# Mutating a minibinder against a KilA-N domain-containing protein

The target is a KilA-N domain-containing protein from Burkholderiales.

Target sequence: MRSSSPPLITREHNGHVFTFRGDGWFNMTKAAQAFGKDAFEFLRLPSTCEYIDAISKTGKIPELKEASRGRYGGTWAHPKLAVFFARWLDVKFSVWCDAVIEDILKGAAEVVIAKPQESAVFKLPGDCTDDARSAGY

Starting binder sequence: LPNYSKEEIRRHADADDSLAFEMVNNLEFRLENGLYDSEEQRRRYEQMLKDSEEIVDEIERRRQ

Computed backbone of the complex, before any changes:
Amino acid sequence: MRSSSPPLITREHNGHVFTFRGDGWFNMTKAAQAFGKDAFEFLRLPSTCEYIDAISKTGKIPELKEASRGRYGGTWAHPKLAVFFARWLDVKFSVWCDAVIEDILKGAAEVVIAKPQESAVFKLPGDCTDDARSAGY
Amino acid sequence: LPNYSKEEIRRHADADDSLAFEMVNNLEFRLENGLYDSEEQRRRYEQMLKDSEEIVDEIERRRQ
């Protein structure tokens, strides 16, 4: 039973802000929105279901995603699922995303001594809103 | 986003309850940001959001 949730960590990429947790988990919902896509479409793909099932069956990762609603809600993905998801969005983005997660996990081992005061509140840039509105062709 | 009936949303949620949460999150985002092409689509999104919230309410009760 977890006693507290990890802090939220934000990183900027190509004018968009993306949200991670200190344990390396990644908000797929917000990321998809930034690309004008729906995480719903990724999650219902047979290949996604097979990937999740295969990792679960190795028995190493009891939960690969957690979903919630609300301001800081969404579907949060374990690092392994996050990188797979990021490739679905954009291959170059996935390389960046992987590097950020690696940094977070490495920094968590180092930064445990120096506690961050608070997580940054993330927000979507206006580009995401415009893209989603106009991309309906 | 296709127009899903409540029964279709429930069928997705039965396969993977994250899909119901994603429906709520997606529809809230679209409605909040004006991402609909017509008043008819807006009303459809509002109905789908209501349906999705009811299904998510059921899921959250089970998790407790």
């Amino acid at each position: 039973m977890r006693s507290s949730s990890p802090p939220l960590i934000t990183r900027e990429h190509n004018g968009h802000v993306f949200t991670f947790r200190g344990d390396g988990w990644f908000n797929m919902t917000k990321a998809a929105q930034a690309f004008g896509k729906d995480a719903f479409e990724f999650l219902r793909l047979p290949s996604t279901c097979e990937y999740i099932d295969a990792i679960s069956k190795t028995g190493k990762i009891p939960e690969l995603k957690e979903a919630s609603r609300g301001r800081y809600g969404g579907t949060w993905a374990h690092p392994k699922l996050a990188v797979f998801f990021a490739r679905w969005l954009d291959v170059k983005f996935s390389v960046w995303c992987d590097a950020v997660i690696e940094d977070i996990l490495k920094g968590a081992a180092e930064v445990v001594i120096a506690k961050p005061q608070e997580s940054a509140v993330f927000k979507l840039p206006g580009d995401c809103t415009d893209d989603a509105r106009s991309a309906g062709y | 986003l296709p127009n899903y009936s409540k029964e279709e949303i429930r069928r997705h949620a039965d396969a993977d309850d994250s899909l119901a949460f994603e429906m709520v999150n997606n529809l809230e985002f679209r409605l909040e940001n004006g991402l609909y092409d017509s008043e008819e689509q807006r009303r459809r999104y509002e109905q789908m959001l209501k349906d999705s919230e009811e299904i998510v309410d059921e899921i959250e009760r089970r998790r407790q």

All structures and binding outcomes here are computed predictions, and none has been measured in an experiment.

## D16L

Asp16, in a binder loop, forms a salt bridge with the target's Lys65. Where does the D16L variant stand in predicted binding relative to the starting design, our first reference?

Far behind the reference. The variant cannot be placed reliably on the target, so its contacts are unknown. Leucine cannot pair with lysine's charge, and losing that attraction is a likely cause.

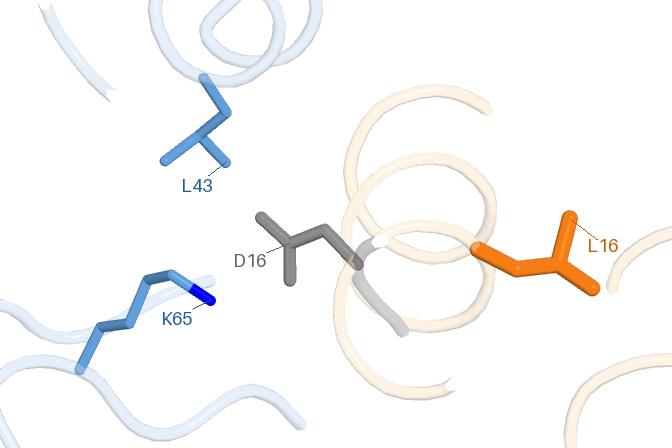
D16L laid onto the reference pose, with the old side chain gray, the new one orange, and target residues Leu43 and Lys65 blue. Only one of the repeated predictions is pictured each time, with dashes for its possible hydrogen bonds; the discussion ignores those that don't recur across predictions.

## F29E

Phe29, on the binder's second helix, rests against the target's Gln33. Does F29E leave predicted binding better or worse?

Worse. Glu29 still touches Gln33, but a flexible, charged side chain probably covers this spot less well than a broad aromatic ring.

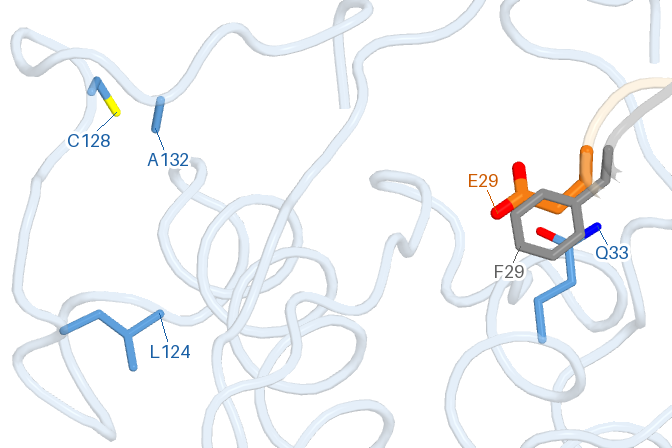
F29E with target residues Gln33, Leu124, Cys128 and Ala132.

## L19Y

Leu19, on the binder's second helix, nestles against the target's Phe40, Leu43 and Arg44. What is the expected affinity change for L19Y?

A decrease. Tyr19 meets the same residues, but the binder's His12 loses contact with Phe40. The bulkier ring may disturb the packing around it.

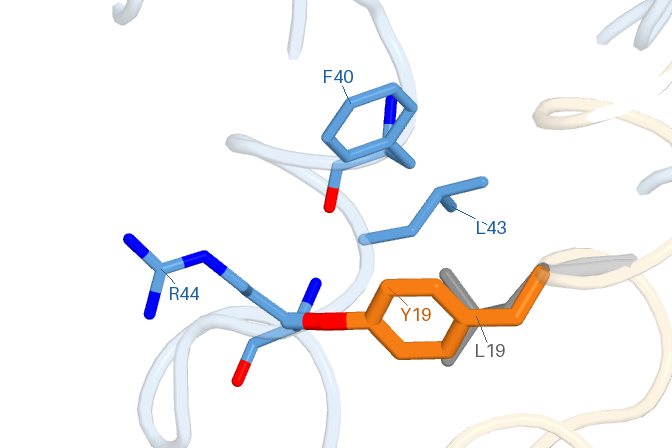
L19Y with target residues Phe40, Leu43 and Arg44.

## S18G

Ser18, early in the binder's second helix, touches the target's Lys65 and hydrogen-bonds to it. Is the S18G variant predicted to lose or gain affinity?

It loses affinity in the prediction. Gly18 only grazes the target's Ala67. The binder's Leu1 and Pro2 now reach target Phe40, and its Asp17 backbone bonds to Lys65. However, binder Asp16 loses its salt bridge, and binder His12 and Leu19 part from target Phe40 and Arg44, respectively. Glycine's flexibility may loosen this end of the helix.

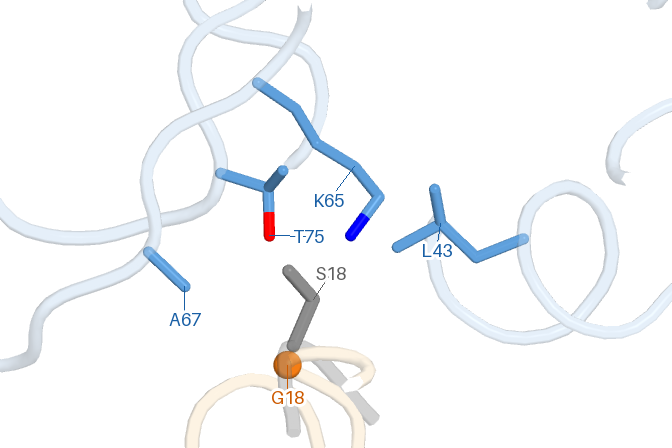
S18G with target residues Leu43, Lys65, Ala67 and Thr75.

## N25A

Asn25, on the binder's second helix, hydrogen-bonds to the backbone of the target's Ser68. Is the binder predicted to bind better with N25A?

No, about the same, so Asn25 stays. Ala25 just brushes the target's Thr29, Gln33 and Gly74. The hydrogen bond may be worth little, or alanine's preference for helices may offset its loss.

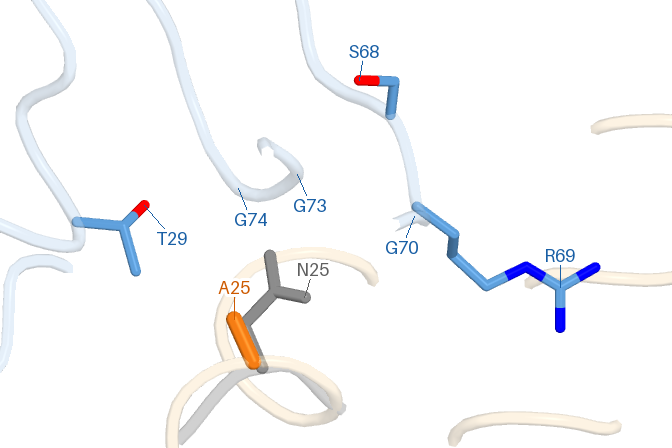
N25A with target residues Thr29, Ser68, Arg69, Gly70, Gly73 and Gly74.

## H12F

His12, on the binder's first helix, leans on the target's Phe40. Where does the H12F variant stand in predicted binding?

Ahead of the reference, which it now replaces. Phe12 keeps the Phe40 contact and also reaches the target's Arg44. A larger, nonpolar ring probably suits both the aromatic neighbor and the hydrocarbon stem of arginine.

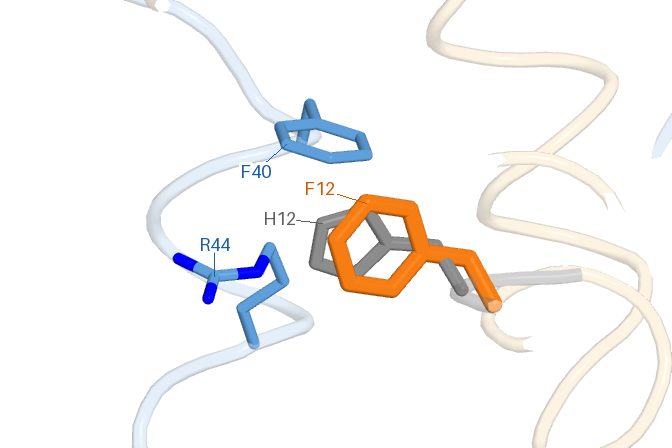
H12F with target residues Phe40 and Arg44.

## L19I

In the new reference, binder Leu19 still contacts target Phe40, Leu43 and Arg44. Does L19I make modelled binding better or worse?

Worse. Ile19 keeps Phe40 and Leu43 but misses Arg44. Isoleucine matches leucine in size but branches closer to the backbone, which suggests that shape matters here.

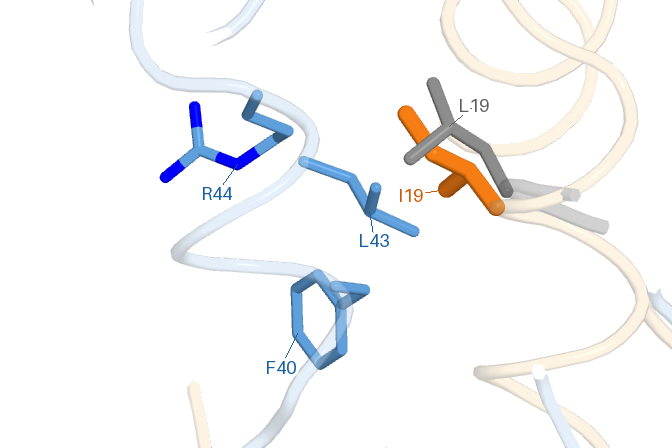
L19I with target residues Phe40, Leu43 and Arg44.

## N26R

Asn26, on the binder's second helix, touches and hydrogen-bonds to the target's Asp38. What affinity change is expected from N26R?

An increase, and the mutation joins H12F in the reference. Arg26 forms a salt bridge with Asp38 and lies against both it and target Phe40, although binder Tyr4 leaves Phe40. The complementary charge and longer reach probably outweigh that loss.

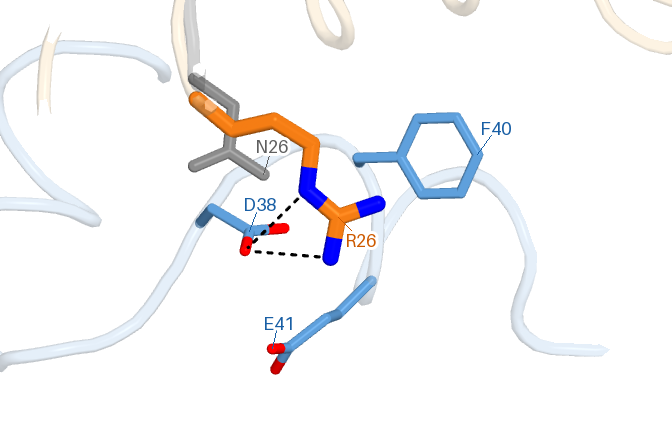
N26R with target residues Asp38, Phe40 and Glu41.

## E46Q

Glu46, on the binder's third helix, has no lasting contact with the target. Does the E46Q variant lose or gain predicted affinity?

Neither, and the reference is unchanged. Gln46 likewise finds no consistent partner, so the charge here probably matters little to the interface.

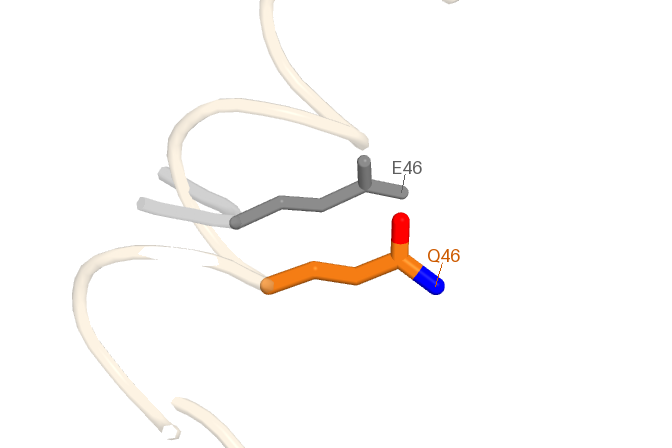
E46Q, with no target residue near enough to be drawn.

## F21Y

Phe21, on the binder's second helix, lies along the target's Ala67, Ser68 and Arg69. Is binding predicted to be better with F21Y?

No, about the same, and Phe21 is retained. Tyr21 covers the same stretch, though binder Arg63 loses its hydrogen bond to the Ala67 backbone. The ring common to both residues seems to do the work.

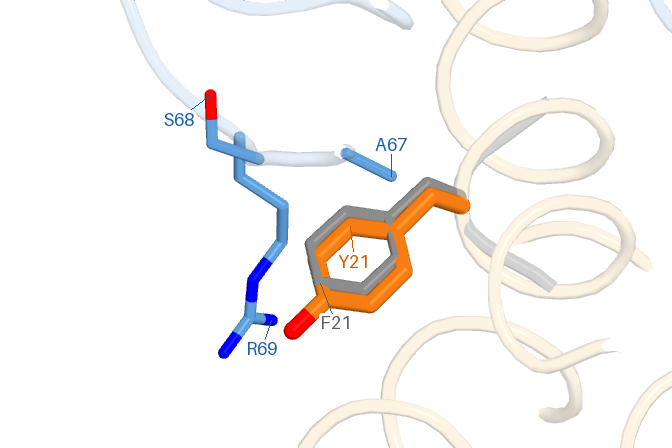
F21Y with target residues Ala67, Ser68 and Arg69.

## N25S

In the current reference, binder Asn25 sits against target Thr29. Where does the N25S variant stand in modelled binding?

Level with the reference, so it is not adopted. Ser25 makes only glancing contact with target Thr29 and Gln33. As with alanine, a smaller residue costs nothing evident, suggesting that asparagine contributes little here.

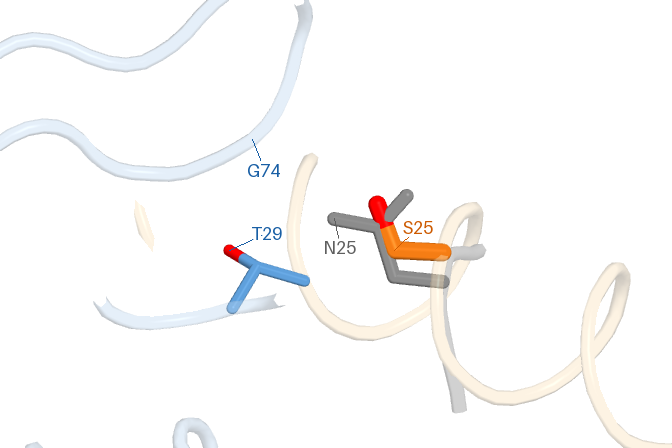
N25S with target residues Thr29 and Gly74.

## N25F

Binder Asn25, still touching target Thr29, is now exchanged for phenylalanine. Does N25F leave predicted binding better or worse?

Better, and it is carried forward with H12F and N26R. Phe25 spans the target's Thr29, Arg69 and Gly74, while binder Glu22 gives up its hydrogen bond to the backbone of target Thr75. The ring plausibly fills space that asparagine, alanine and serine leave open.

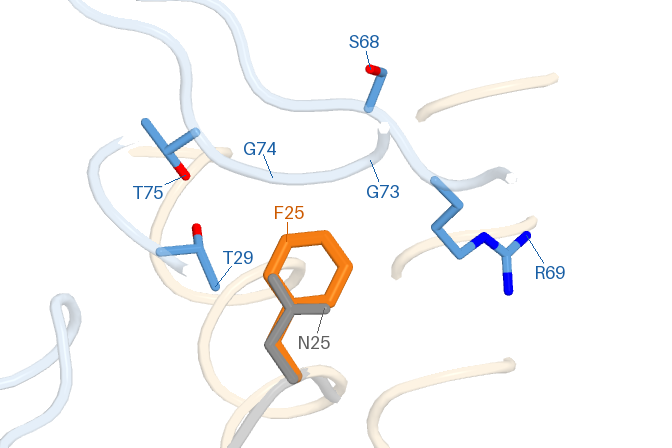
N25F with target residues Thr29, Ser68, Arg69, Gly73, Gly74 and Thr75.

## F21T

Binder Phe21 continues to cover target Ala67, Ser68 and Arg69. What is the expected affinity change for F21T?

A large decrease. Thr21 reaches only Ala67, binder Ser18 stops packing against target Lys65, and binder Arg63 loses its bond to Ala67. Binder Phe25 picks up target Ser68 and Gly73, and binder Glu22 regains the backbone of target Thr75, without making up the difference. Since the tyrosine variant tolerates losing the Arg63 bond, the missing ring is the likelier cause.

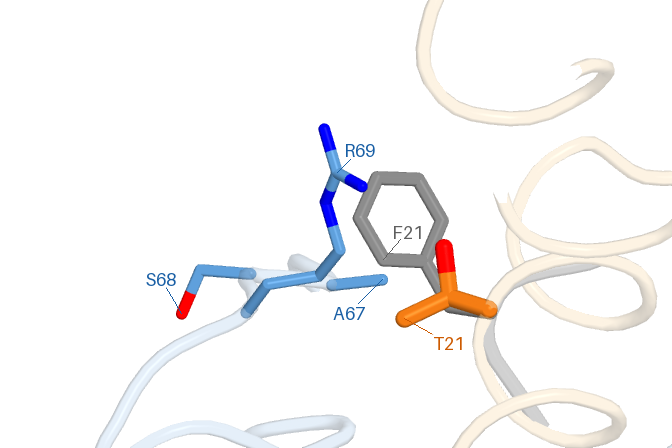
F21T with target residues Ala67, Ser68 and Arg69.

## S18V

Binder Ser18 still touches and hydrogen-bonds to target Lys65. Is the S18V variant expected to lose or gain affinity?

Neither, so serine remains. Val18 trades the hydrogen bond for packing against target Lys65, Ala67 and Thr75, while binder Glu22 comes near the like-charged target Asp38. These effects may cancel. Set beside glycine, valine suggests that having a side chain here matters more than having a hydroxyl.

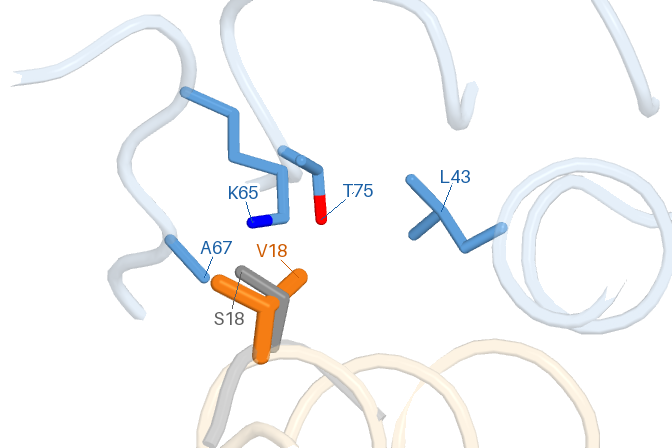
S18V with target residues Leu43, Lys65, Ala67 and Thr75.

## E53Y

Glu53, on the binder's third helix, only skims the target's Arg69. Does E53Y improve predicted binding?

No, it stays about the same, and the mutation is left out. Tyr53 hardly reaches Arg69 either, so the position is probably too peripheral for this exchange to count.

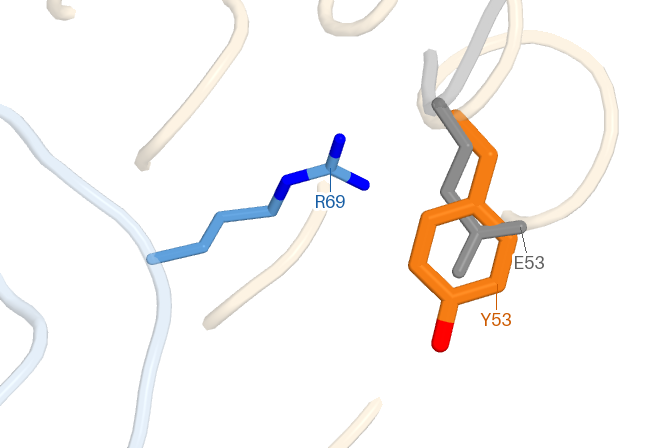
E53Y with target residue Arg69.

## L19F

Binder Leu19 sits against target Phe40, Leu43 and Arg44. Where does the L19F variant stand in predicted binding?

Far behind the reference. Phe19 keeps those partners, but binder Ser18 and Glu22 lose their packing against target Lys65 and Ala39, respectively, and Glu22 approaches the negative charge of target Asp38. Together with tyrosine and isoleucine, this points to a site fitted to leucine's shape, where a ring may displace its neighbors.

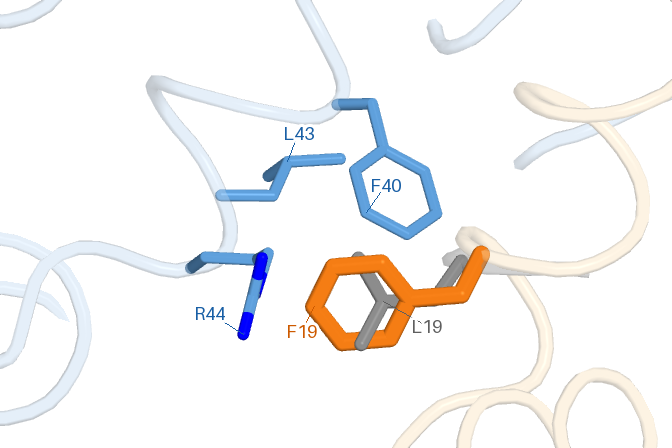
L19F with target residues Phe40, Leu43 and Arg44.

## What this target wants from a binder

The best design combines H12F, N26R and N25F, and is predicted to bind far better than the starting design.

Final binder sequence: LPNYSKEEIRRFADADDSLAFEMVFRLEFRLENGLYDSEEQRRRYEQMLKDSEEIVDEIERRRQ

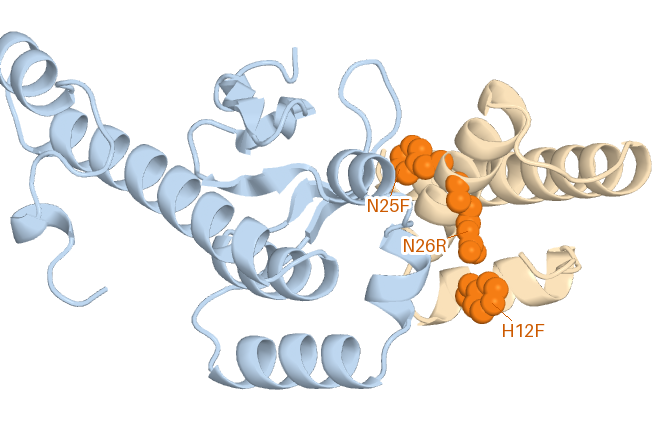
The whole final complex, with the target pale blue, the binder pale orange, and the side chains changed by H12F, N25F and N26R as orange spheres.

The binder's second helix carries most of the modelled interface. Around the target's Phe40, the predictions favor phenylalanine at binder position 12, leucine at 19 and arginine at 26, which also pairs with target Asp38. They favor aromatic rings at binder positions 21 and 25, both reaching target Arg69, and phenylalanine over glutamate at 29, against target Gln33.

Near the target's Lys65, they favor aspartate at binder position 16 and serine or valine at 18. The final model also has binder Glu22 hydrogen-bonded to target Thr29 and Thr75, and binder Asp57 and Glu60 paired with target Arg69, though no variant tests those positions.

The predictions argue against replacing the binder's Asp16 with leucine, removing the ring at 21, putting glycine at 18, or exchanging Leu19 for isoleucine or an aromatic residue. The mutations tried at binder positions 46 and 53, away from the main contacts, make no appreciable predicted difference.